Engineer: How does an antibody grip a site where acidic side chains sit among hydrophobic ones, beside a loop offering backbone hydrogen bonds? Covering the greasy parts risks taking water away from the charges. The target is a MIP18 family-like domain-containing protein from Actinomycetes.

Target: MTENNPTDNVQRQRPENQTPEREALAFDVLEYMHDVIDPELGINVVDLGLVYDVWVEDRDGEDVAVINMTLTSPACPLTDVIEDQTQAALVGNGIVDKMDLEWVWLPPWGHHMITEDGREQLRALGFAV

Starting Fv: VH: QVQLVQSGAEVKKPGASVKVSCKAFGYTSTKSFSHWVRQAPGQGLEWVGWINLKNGDTRYAQKFQGRVTMTRDTSISTAYMELSRLRSDDTAVYYCARGLTRGPLAAGSWGQGTMVTVSS VL: DIQMTQSPSSVSASVGDRVTIACQASQYIRKLVNWYQQRPGKAPQLLIYAASILQSGVPSRFSGSGSGTDFTLTINSLQPEDFATYYCQQYRPKSMTFGGGTKLEIK

Predicted starting complex, target first:
């Protein structure tokens, strides 16, 4: 498709008809995302509220984890590190066959997205959260 | 569908070790996790740990660190749990379970349980 | 570790009744809660995962709800086969903790 329709550039969204097996595996994916660490803060990306959604798709007989993620800083140079850690955490542990990490910017990240565990860790580092 | 068959009941003295086996039939994927859960007589469920059958990685509940070892032999589709330095309060039924998915979620595929009795 | 406080510890009910069982986590766990049923002398079986999603083959009279720290299992129109012990379980991060259980008995 070569149309320049705005809908052709919409970021992927979670399908509403996920099977129970896909939803269960998506929960496992999210759990293993806690192994993915923001290298500047030493806090996992889930507790920082950086993971907006996860789901699993069947692509040619393979389980593919789709992850919608954002960044806390627009100038963050760490996308490759986070992608590499995500690959190791999910594919390296055999949770899925492949991962497809999508960087998303809406809604903009804010402090309200941080989990309570993330707030406790940030407070231990001296942040006012 | 997977069917899990566990080894038979054991009677042990305090200080001994026990090794429980869990053999899978009908589904032998190495992409799964094996959980171990115990239940003392008249008590609730207590998670002991899991082993990743693909790579052998383990995670144990803190209570059991240093006393439990989980292993697997993928050639015979069998997971093992060994508990050492047994005490009377280790008396329980020990269950193995396989995840609902290829991930570590506990599932409806449970073994029949293995009674381990520790008495002097 | 995250503690799961389950209430009540037992409940007596009749066939056809509605029963609600509560589970409270000591920390925020989003929706990382499973519910299990254990009939006397049997291994546990999964009913609900992700707080509210029914396992395949589980009757629709079972439902789960909650997020954060407070979770419930509801059984509508009890059947004779529902008299069992029910456990909640959390599974954050790479560990699992069961609630103390709720025994559902015939009145």
């Amino acid at each position: 498709m070569t149309e320049n329709n705005p809908t052709d550039n919409v970021q992927r969204q979670r399908p509403e008809n996920q099977t129970p097996e896909r939803e269960a595996l998506a929960f496992d994916v999210l759990e293993y995302m806690h192994d993915v660490i923001d290298p500047e803060l030493g806090i996992n990306v889930v507790d920082l509220g950086l993971v907006y959604d996860v789901w699993v798709e069947d692509r040619d007989g393979e389980d593919v984890a789709v992850i919608n993620m954002t960044l806390t800083s627009p100038a963050c140079p760490l996308t490759d590190v986070i992608e590499d850690q995500t690959q190791a955490a999910l594919v390296g542990n055999g949770i899925v066959d492949k991962m497809d990490l999508e960087w998303v910017w809406l809604p903009p990240w804010g402090h309200h997205m941080i989990t309570e565990d993330g707030r406790e860790q940030l407070r231990a580092l001296g942040f006012a959260v | 569908q997977v069917q899990l068959v566990q080894s038979g009941a054991e009677v042990k003295k305090p200080g001994a070790s026990v090794k429980v086996s869990c053999k899978a039939f009908g589904y032998t994927s190495t992409k799964s996790f094996s959980h171990w859960v115990r239940q003392a007589p008249g008590q609730g469920l207590e998670w002991v740990g899991w082993i990743n059958l693909k790579n052998g990685d383990t995670r144990y509940a803190q209570k059991f660190q240093g006393r439990v070892t989980m292993t697997r032999d993928t050639s015979i589709s069998t997971a093992y749990m060994e508990l050492s330095r047994l005490r009377s309060d280790d008396t329980a039924v020990y269950y193995c379970a396989r995840g609902l998915t290829r991930g570590p979620l506990a599932a409806g595929s449970w073994g029949q349980g293995t009674m381990v009795t520790v008495s002097s | 570790d995250i503690q799961m406080t389950q209430s009540p510890s037992s409940v007596s009910a009749s066939v056809g009744d509605r029963v609600t069982i509560a589970c409270q986590a000591s920390q925020y766990i989003r929706k990382l809660v499973n519910w299990y049923q254990q009939r006397p002398g049997k291994a546990p079986q999964l009913l609900i995962y992700a707080a509210s999603i029914l396992q395949s083959g589980v009757p629709s009279r079972f439902s789960g709800s909650g997020s954060g720290t407070d979770f419930t299992l509801t059984i509508n129109s009890l059947q004779p086969e529902d008299f069992a012990t029910y456990y909640c379980q959390q599974y954050r991060p790479k560990s699992m903790t069961f609630g103390g259980g709720t025994k559902l008995e015939i009145k």

Analyst: All structures and binding effects discussed here are computed, not measured. Numbering runs sequentially along each chain; binder residues carry VH or VL, and unprefixed residues are the target's. At the start, CDR-H3 lies against A24, L25, D28 and Y32, with VH R102 reaching D63, D97 and the loop around I95. VL covers A24 and F27.

Engineer: Take that as the reference. Is it a worse binder after VH G103->R?

Analyst: Yes, it is predicted to bind far worse. This CDR-H3 glycine just grazes L25, D28 and I95, and with arginine the antibody has no reliable placement. There is probably too little room for a long side chain. The reference stands.

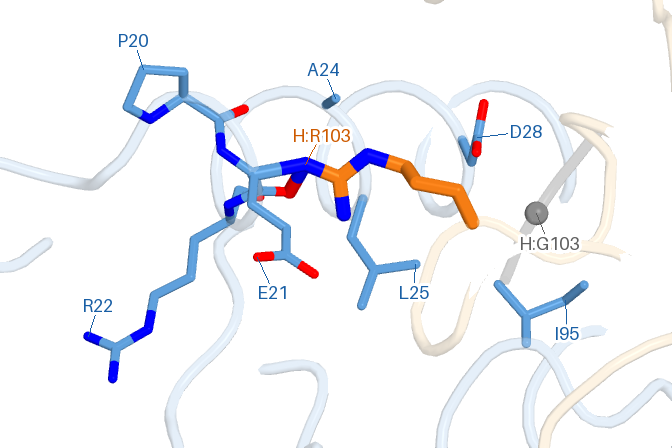
VH G103->R near L25, D28 and I95, with the old residue gray, the new one orange and target residues blue. Here and below, any dashes link polar atoms that lie close in one sampled model; the discussion ignores those that don't recur across predictions.

Engineer: Are VH T101->N and VL R30->H likely to make the binder stickier?

Analyst: Yes, it is predicted to be stickier, and both enter the reference. VH T101 packs against A24 and L25 and hydrogen-bonds to D28, whereas asparagine holds no lasting contact. In CDR-L1, histidine meets F27 where arginine has no regular partner. The antibody also shifts: VH K54 bonds to the V91 backbone and VH N55 to N93 and the G92 backbone, while VH R102 releases G94 and I95. The gain may come from this reseating, but neither mutation can be credited alone.

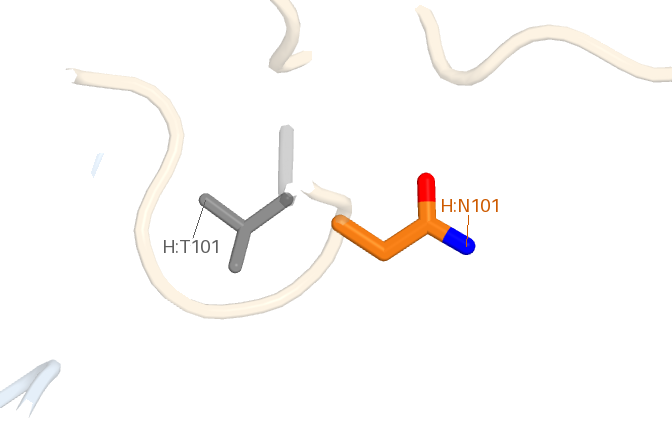
VH T101->N, with the old binder overlaid on the new pose and no target residue near enough to show.

Engineer: Tell me if VH N52->W with VH P104->L compromises binding.

Analyst: Yes, predicted binding is severely compromised, so neither is kept. In the reference, VH N52 in CDR-H2 hydrogen-bonds to the backbone and side chain of N93, and VH P104 rests on I95. The variant finds no convincing pose. Tryptophan cannot reproduce the small amide's bonding, and leucine may reshape CDR-H3; either could be responsible.

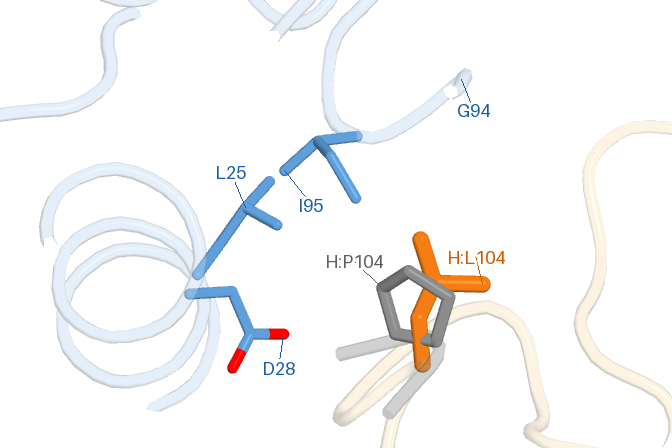
VH P104->L, overlaid on the earlier pose beside L25, D28, G94 and I95.

Engineer: Comment on whether VL L32->N favours or disfavours binding.

Analyst: It strongly disfavours binding in the prediction, so leucine stays. This CDR-L1 residue lies against E31, and with asparagine the complex becomes uncertain. An acidic neighbour need not call for a polar partner: glutamate has a hydrocarbon stem, which leucine may cover better.

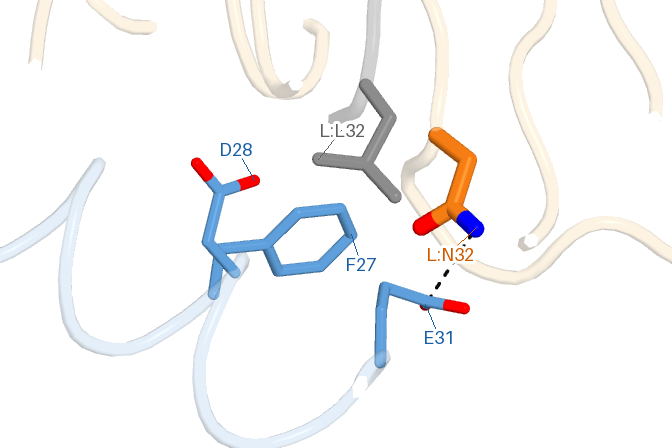
VL L32->N beside F27, D28 and E31.

Engineer: I'm tempted to drop the design with VH K31->E and VL Y91->D. Would that mean missing a better binder?

Analyst: No, drop it; computed binding declines sharply. VH K31 in CDR-H1 forms salt bridges with D63 and D97 and touches G94, and glutamate keeps none of this. VL Y91 in CDR-L3 skims D28, while aspartate skims E31. VH L105 also leaves Y32, and VL loses some packing on A24. Both mutations bring negative charge toward acidic surface, so repulsion is a plausible cause.

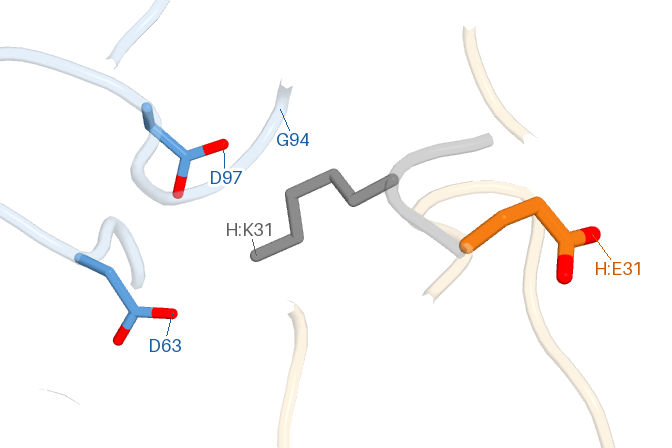
VH K31->E with D63, G94 and D97.

Engineer: Report the expected outcome of VL A50->L relative to the reference.

Analyst: Binding is expected to improve, and this becomes the reference. Alanine at this CDR-L2 position reaches only A24, while leucine spans E23, A24 and F27. VL K31 gains a salt bridge to E23 and the VH L105 backbone bonds to D28, though VL I53 leaves A24. The larger hydrophobic side chain seems to fill spare room along the helix.

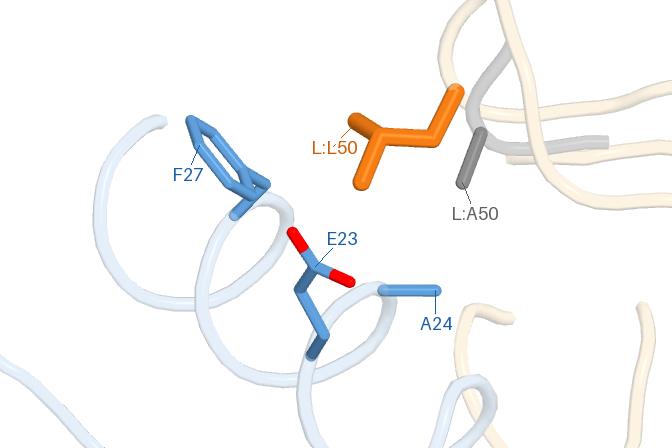
VL A50->L against E23, A24 and F27.

Engineer: Is the antibody a worse binder after VH K31->R and VH A107->L?

Analyst: Yes, it is modelled to bind worse, and the reference holds. Lysine's salt bridge to D97 disappears, and arginine finds no stable partner in this design. VH position 107, in CDR-H3, makes no persistent contact as either alanine or leucine. Leucine might disturb the loop indirectly, but the contacts cannot apportion the loss.

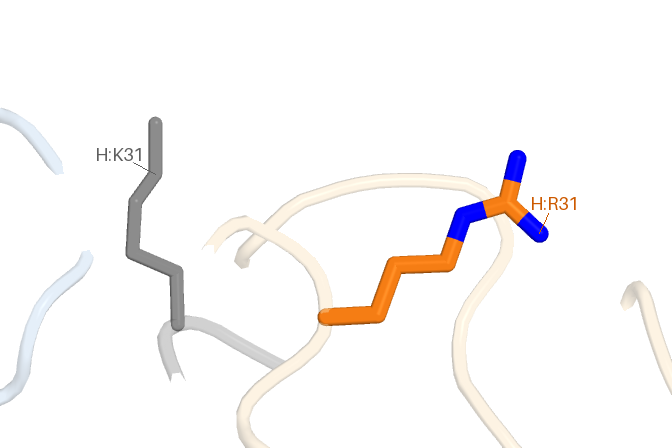
VH K31->R, with the old binder superposed on the new pose and no target residue within drawing range.

Engineer: Would VH P104->V with VL H30->Y make it stickier?

Analyst: No, the prediction is less sticky, so both are set aside. Valine's backbone bonds to D28, which proline only brushes, and tyrosine sits on F27 as histidine does. VL K94 gains a salt bridge to D35, but VH N55 loses its bond to G92 and VH L105 its packing on D28. The new polar contacts apparently do not repay those losses.

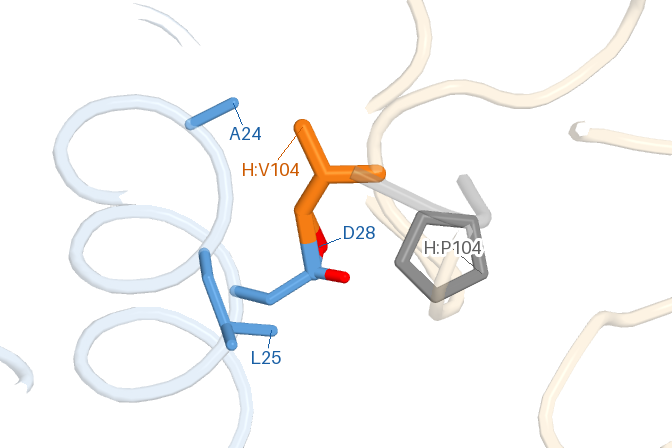
VH P104->V near A24, L25 and D28, with the old binder overlaid on the new pose.

Engineer: Tell me whether VH L105->W plus VL I53->M compromises binding.

Analyst: Yes, it is predicted to compromise it badly, and neither carries forward. VH L105 packs against D28 and Y32 and bonds to D28 through its backbone. Tryptophan lies on A24 and D28, without that bond or the Y32 contact. VH F33 also loses Y32, although VL K94 pairs with D35. In CDR-L2, methionine touches P20 just as isoleucine does, so suspicion falls on tryptophan's bulk, without proof.

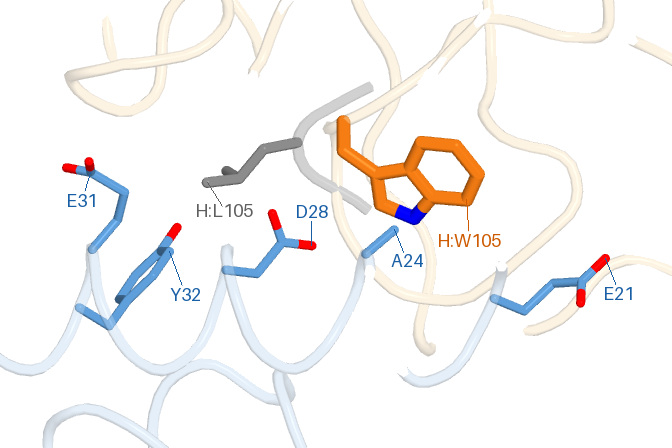
VH L105->W among A24, D28, E31 and Y32.

Engineer: Do VH K31->R and VH P104->G together favour or disfavour binding?

Analyst: They favour predicted binding, and both join the reference. Where lysine pairs only with D97, arginine bridges D63 and D97, bonds to the G94 and I95 backbones and packs against V96. Glycine lightly touches L25 and D28, much like proline. VH R102 trades packing on L25 for a bond to the G61 backbone. Since the same arginine lacks a partner when combined with VH A107->L, its value seems to depend on context; a more flexible CDR-H3 may let it settle.

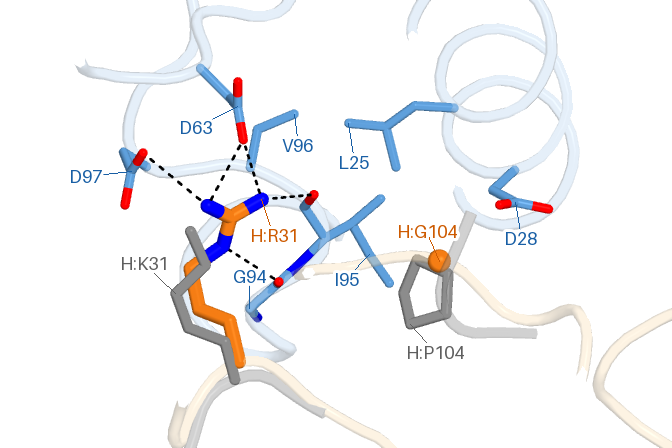
VH K31->R and VH P104->G with L25, D28, D63 and G94 through D97.

Engineer: Would I miss a better binder by dropping the design with VH R31->Q and VH G103->I?

Analyst: No, expected binding falls steeply, so let it go. No credible pose emerges. Glutamine lacks the charge that arginine offers D63 and D97, and isoleucine adds a branched side chain where glycine sits close to L25, D28, G94 and I95. Lost attraction and crowding could both contribute.

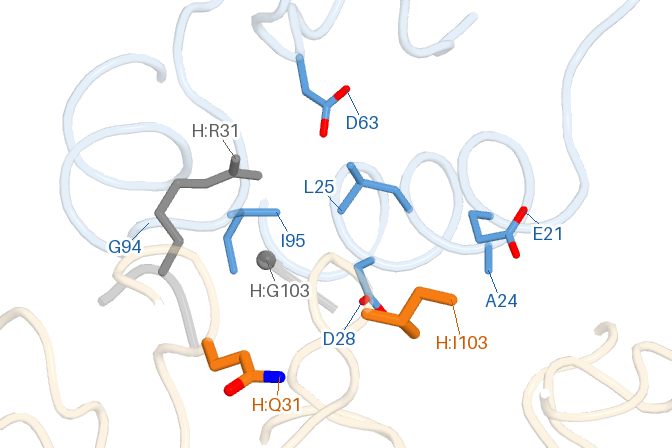
VH R31->Q and VH G103->I with L25, D28, D63, G94 and I95.

Engineer: What is the expected outcome of VH R31->L with VH G103->Q?

Analyst: Binding is expected to be greatly impaired, leaving the reference unchanged. Leucine loses arginine's whole network around D63 and D97. Glutamine does pack on D28, but VH L105 gives up its D28 bond and Y32 contact. VH R102 leaves G61 and picks up I95 and D97, seemingly too little to compensate.

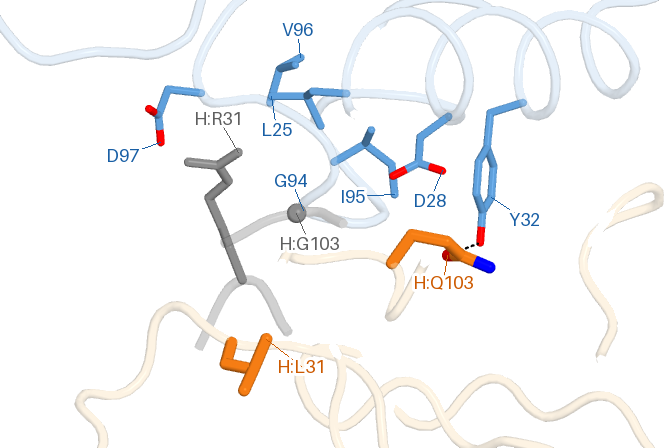
VH R31->L and VH G103->Q with D28, Y32, I95 and D97.

Engineer: Does VH G103->P give a worse binder than the reference?

Analyst: Yes, a far worse one by prediction, so glycine remains. Proline packs on I95, which glycine merely grazes, but VH R102 loses G61 and D63, and VH L105 loses its backbone bond to D28. Proline's ring probably forces the loop out of the shape those neighbours need.

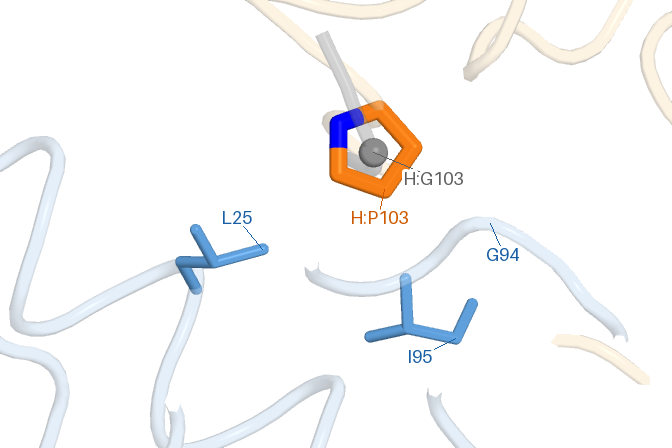
VH G103->P beside L25, G94 and I95.

Engineer: Are VH F33->Y and VH N52->Y likely to add stickiness?

Analyst: No, the design is computed to be much less sticky and is not kept. VH F33 in CDR-H1 contacts Y32 and I95, while VH N52 bonds to the N93 backbone. With both tyrosines, no dependable arrangement appears. A hydroxyl in a hydrophobic contact or a ring replacing a small amide might each be costly.

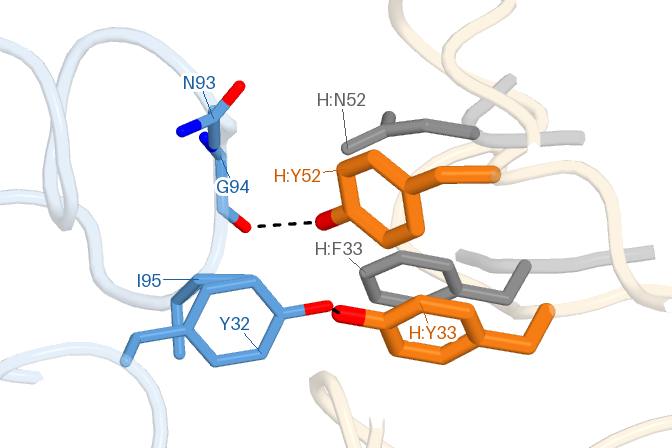
VH F33->Y and VH N52->Y near Y32, N93, G94 and I95.

Engineer: Tell me if binding is compromised by VH N55->Y with VL Y49->I.

Analyst: Yes, modelled binding suffers heavily, and the reference stays. VH N55 in CDR-H2 bonds to N93 and the G92 backbone, and the framework residue VL Y49 rests on A24. The variant cannot be placed with confidence, so losing the amide's bonds or the ring's reach is only a possible explanation.

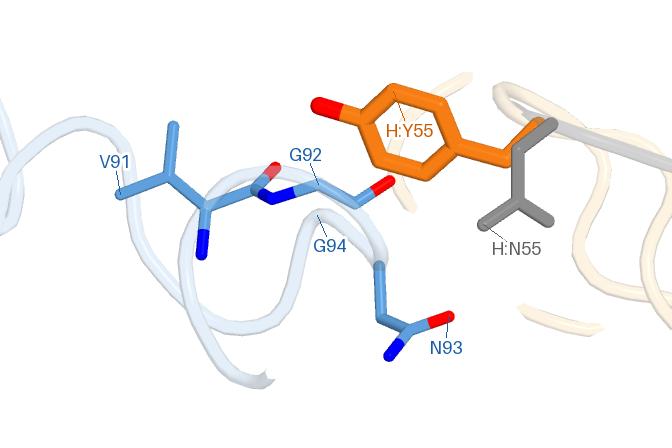
VH N55->Y, overlaid on the earlier pose beside V91, G92, N93 and G94.

Engineer: Comment on whether VH R31->Q with VL I53->L favours or disfavours binding.

Analyst: It is predicted to disfavour binding strongly, and neither is adopted. Glutamine retains none of arginine's salt bridges or backbone bonds, while leucine keeps isoleucine's contact with P20. Other VH residues gain contacts with N93 and G94, but the bonds from VH R102 to G61 and VH L105 to D28 go. Losing arginine is the likelier cause, though it is not isolated.

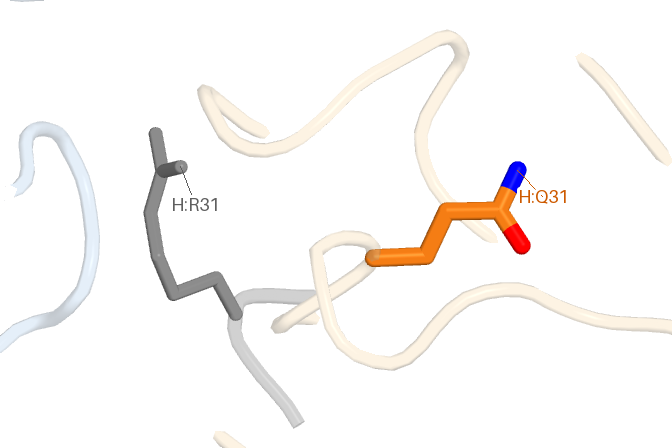
VH R31->Q, with the old binder overlaid on the new pose and no target residue close enough to appear.

Engineer: Which design comes out best, and what does this target want?

Analyst: The best combines VH K31->R, VH T101->N, VH P104->G, VL R30->H and VL A50->L. It is predicted to bind far better than the start, with a confidently modelled interface.

Final Fv: VH: QVQLVQSGAEVKKPGASVKVSCKAFGYTSTRSFSHWVRQAPGQGLEWVGWINLKNGDTRYAQKFQGRVTMTRDTSISTAYMELSRLRSDDTAVYYCARGLNRGGLAAGSWGQGTMVTVSS VL: DIQMTQSPSSVSASVGDRVTIACQASQYIHKLVNWYQQRPGKAPQLLIYLASILQSGVPSRFSGSGSGTDFTLTINSLQPEDFATYYCQQYRPKSMTFGGGTKLEIK

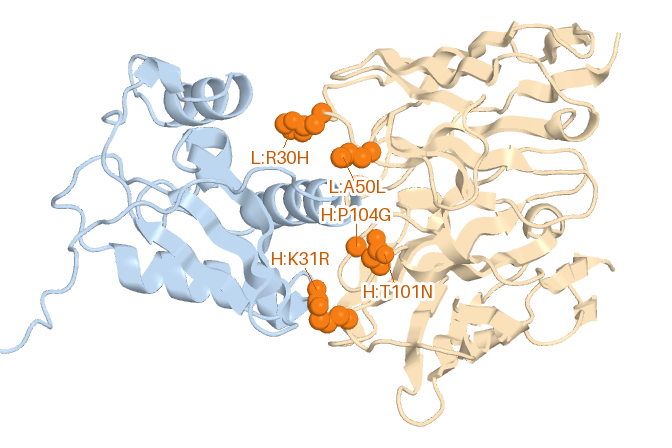
The whole final complex, with the target pale blue, the binder pale orange and side chains that differ from the start as orange spheres.

Analyst: The predictions favour positive charge facing the acids: VH R31 at D63 and D97, VH R102 at D63, VL K31 at E23 and VL R92 at E31. They favour hydrogen bonds to the stretch from V91 to N93, supplied by VH K54 and the small amides of VH N52 and VH N55. Along the helix they favour fitted hydrophobic packing, with VL L50 across E23, A24 and F27, VL Y49 on A24, VL L32 on E31, and VH L105 and VH F33 on Y32. In CDR-H3 they favour glycine at VH 103 and, together with VH R31, at VH 104.

The clearest things to avoid are replacing VH G103 and putting asparagine at VL 32. Paired mutations also argue, less directly, against neutral or acidic residues at VH 31, an acid at VL 91, and large aromatics at VH 52, VH 55 or VH 105.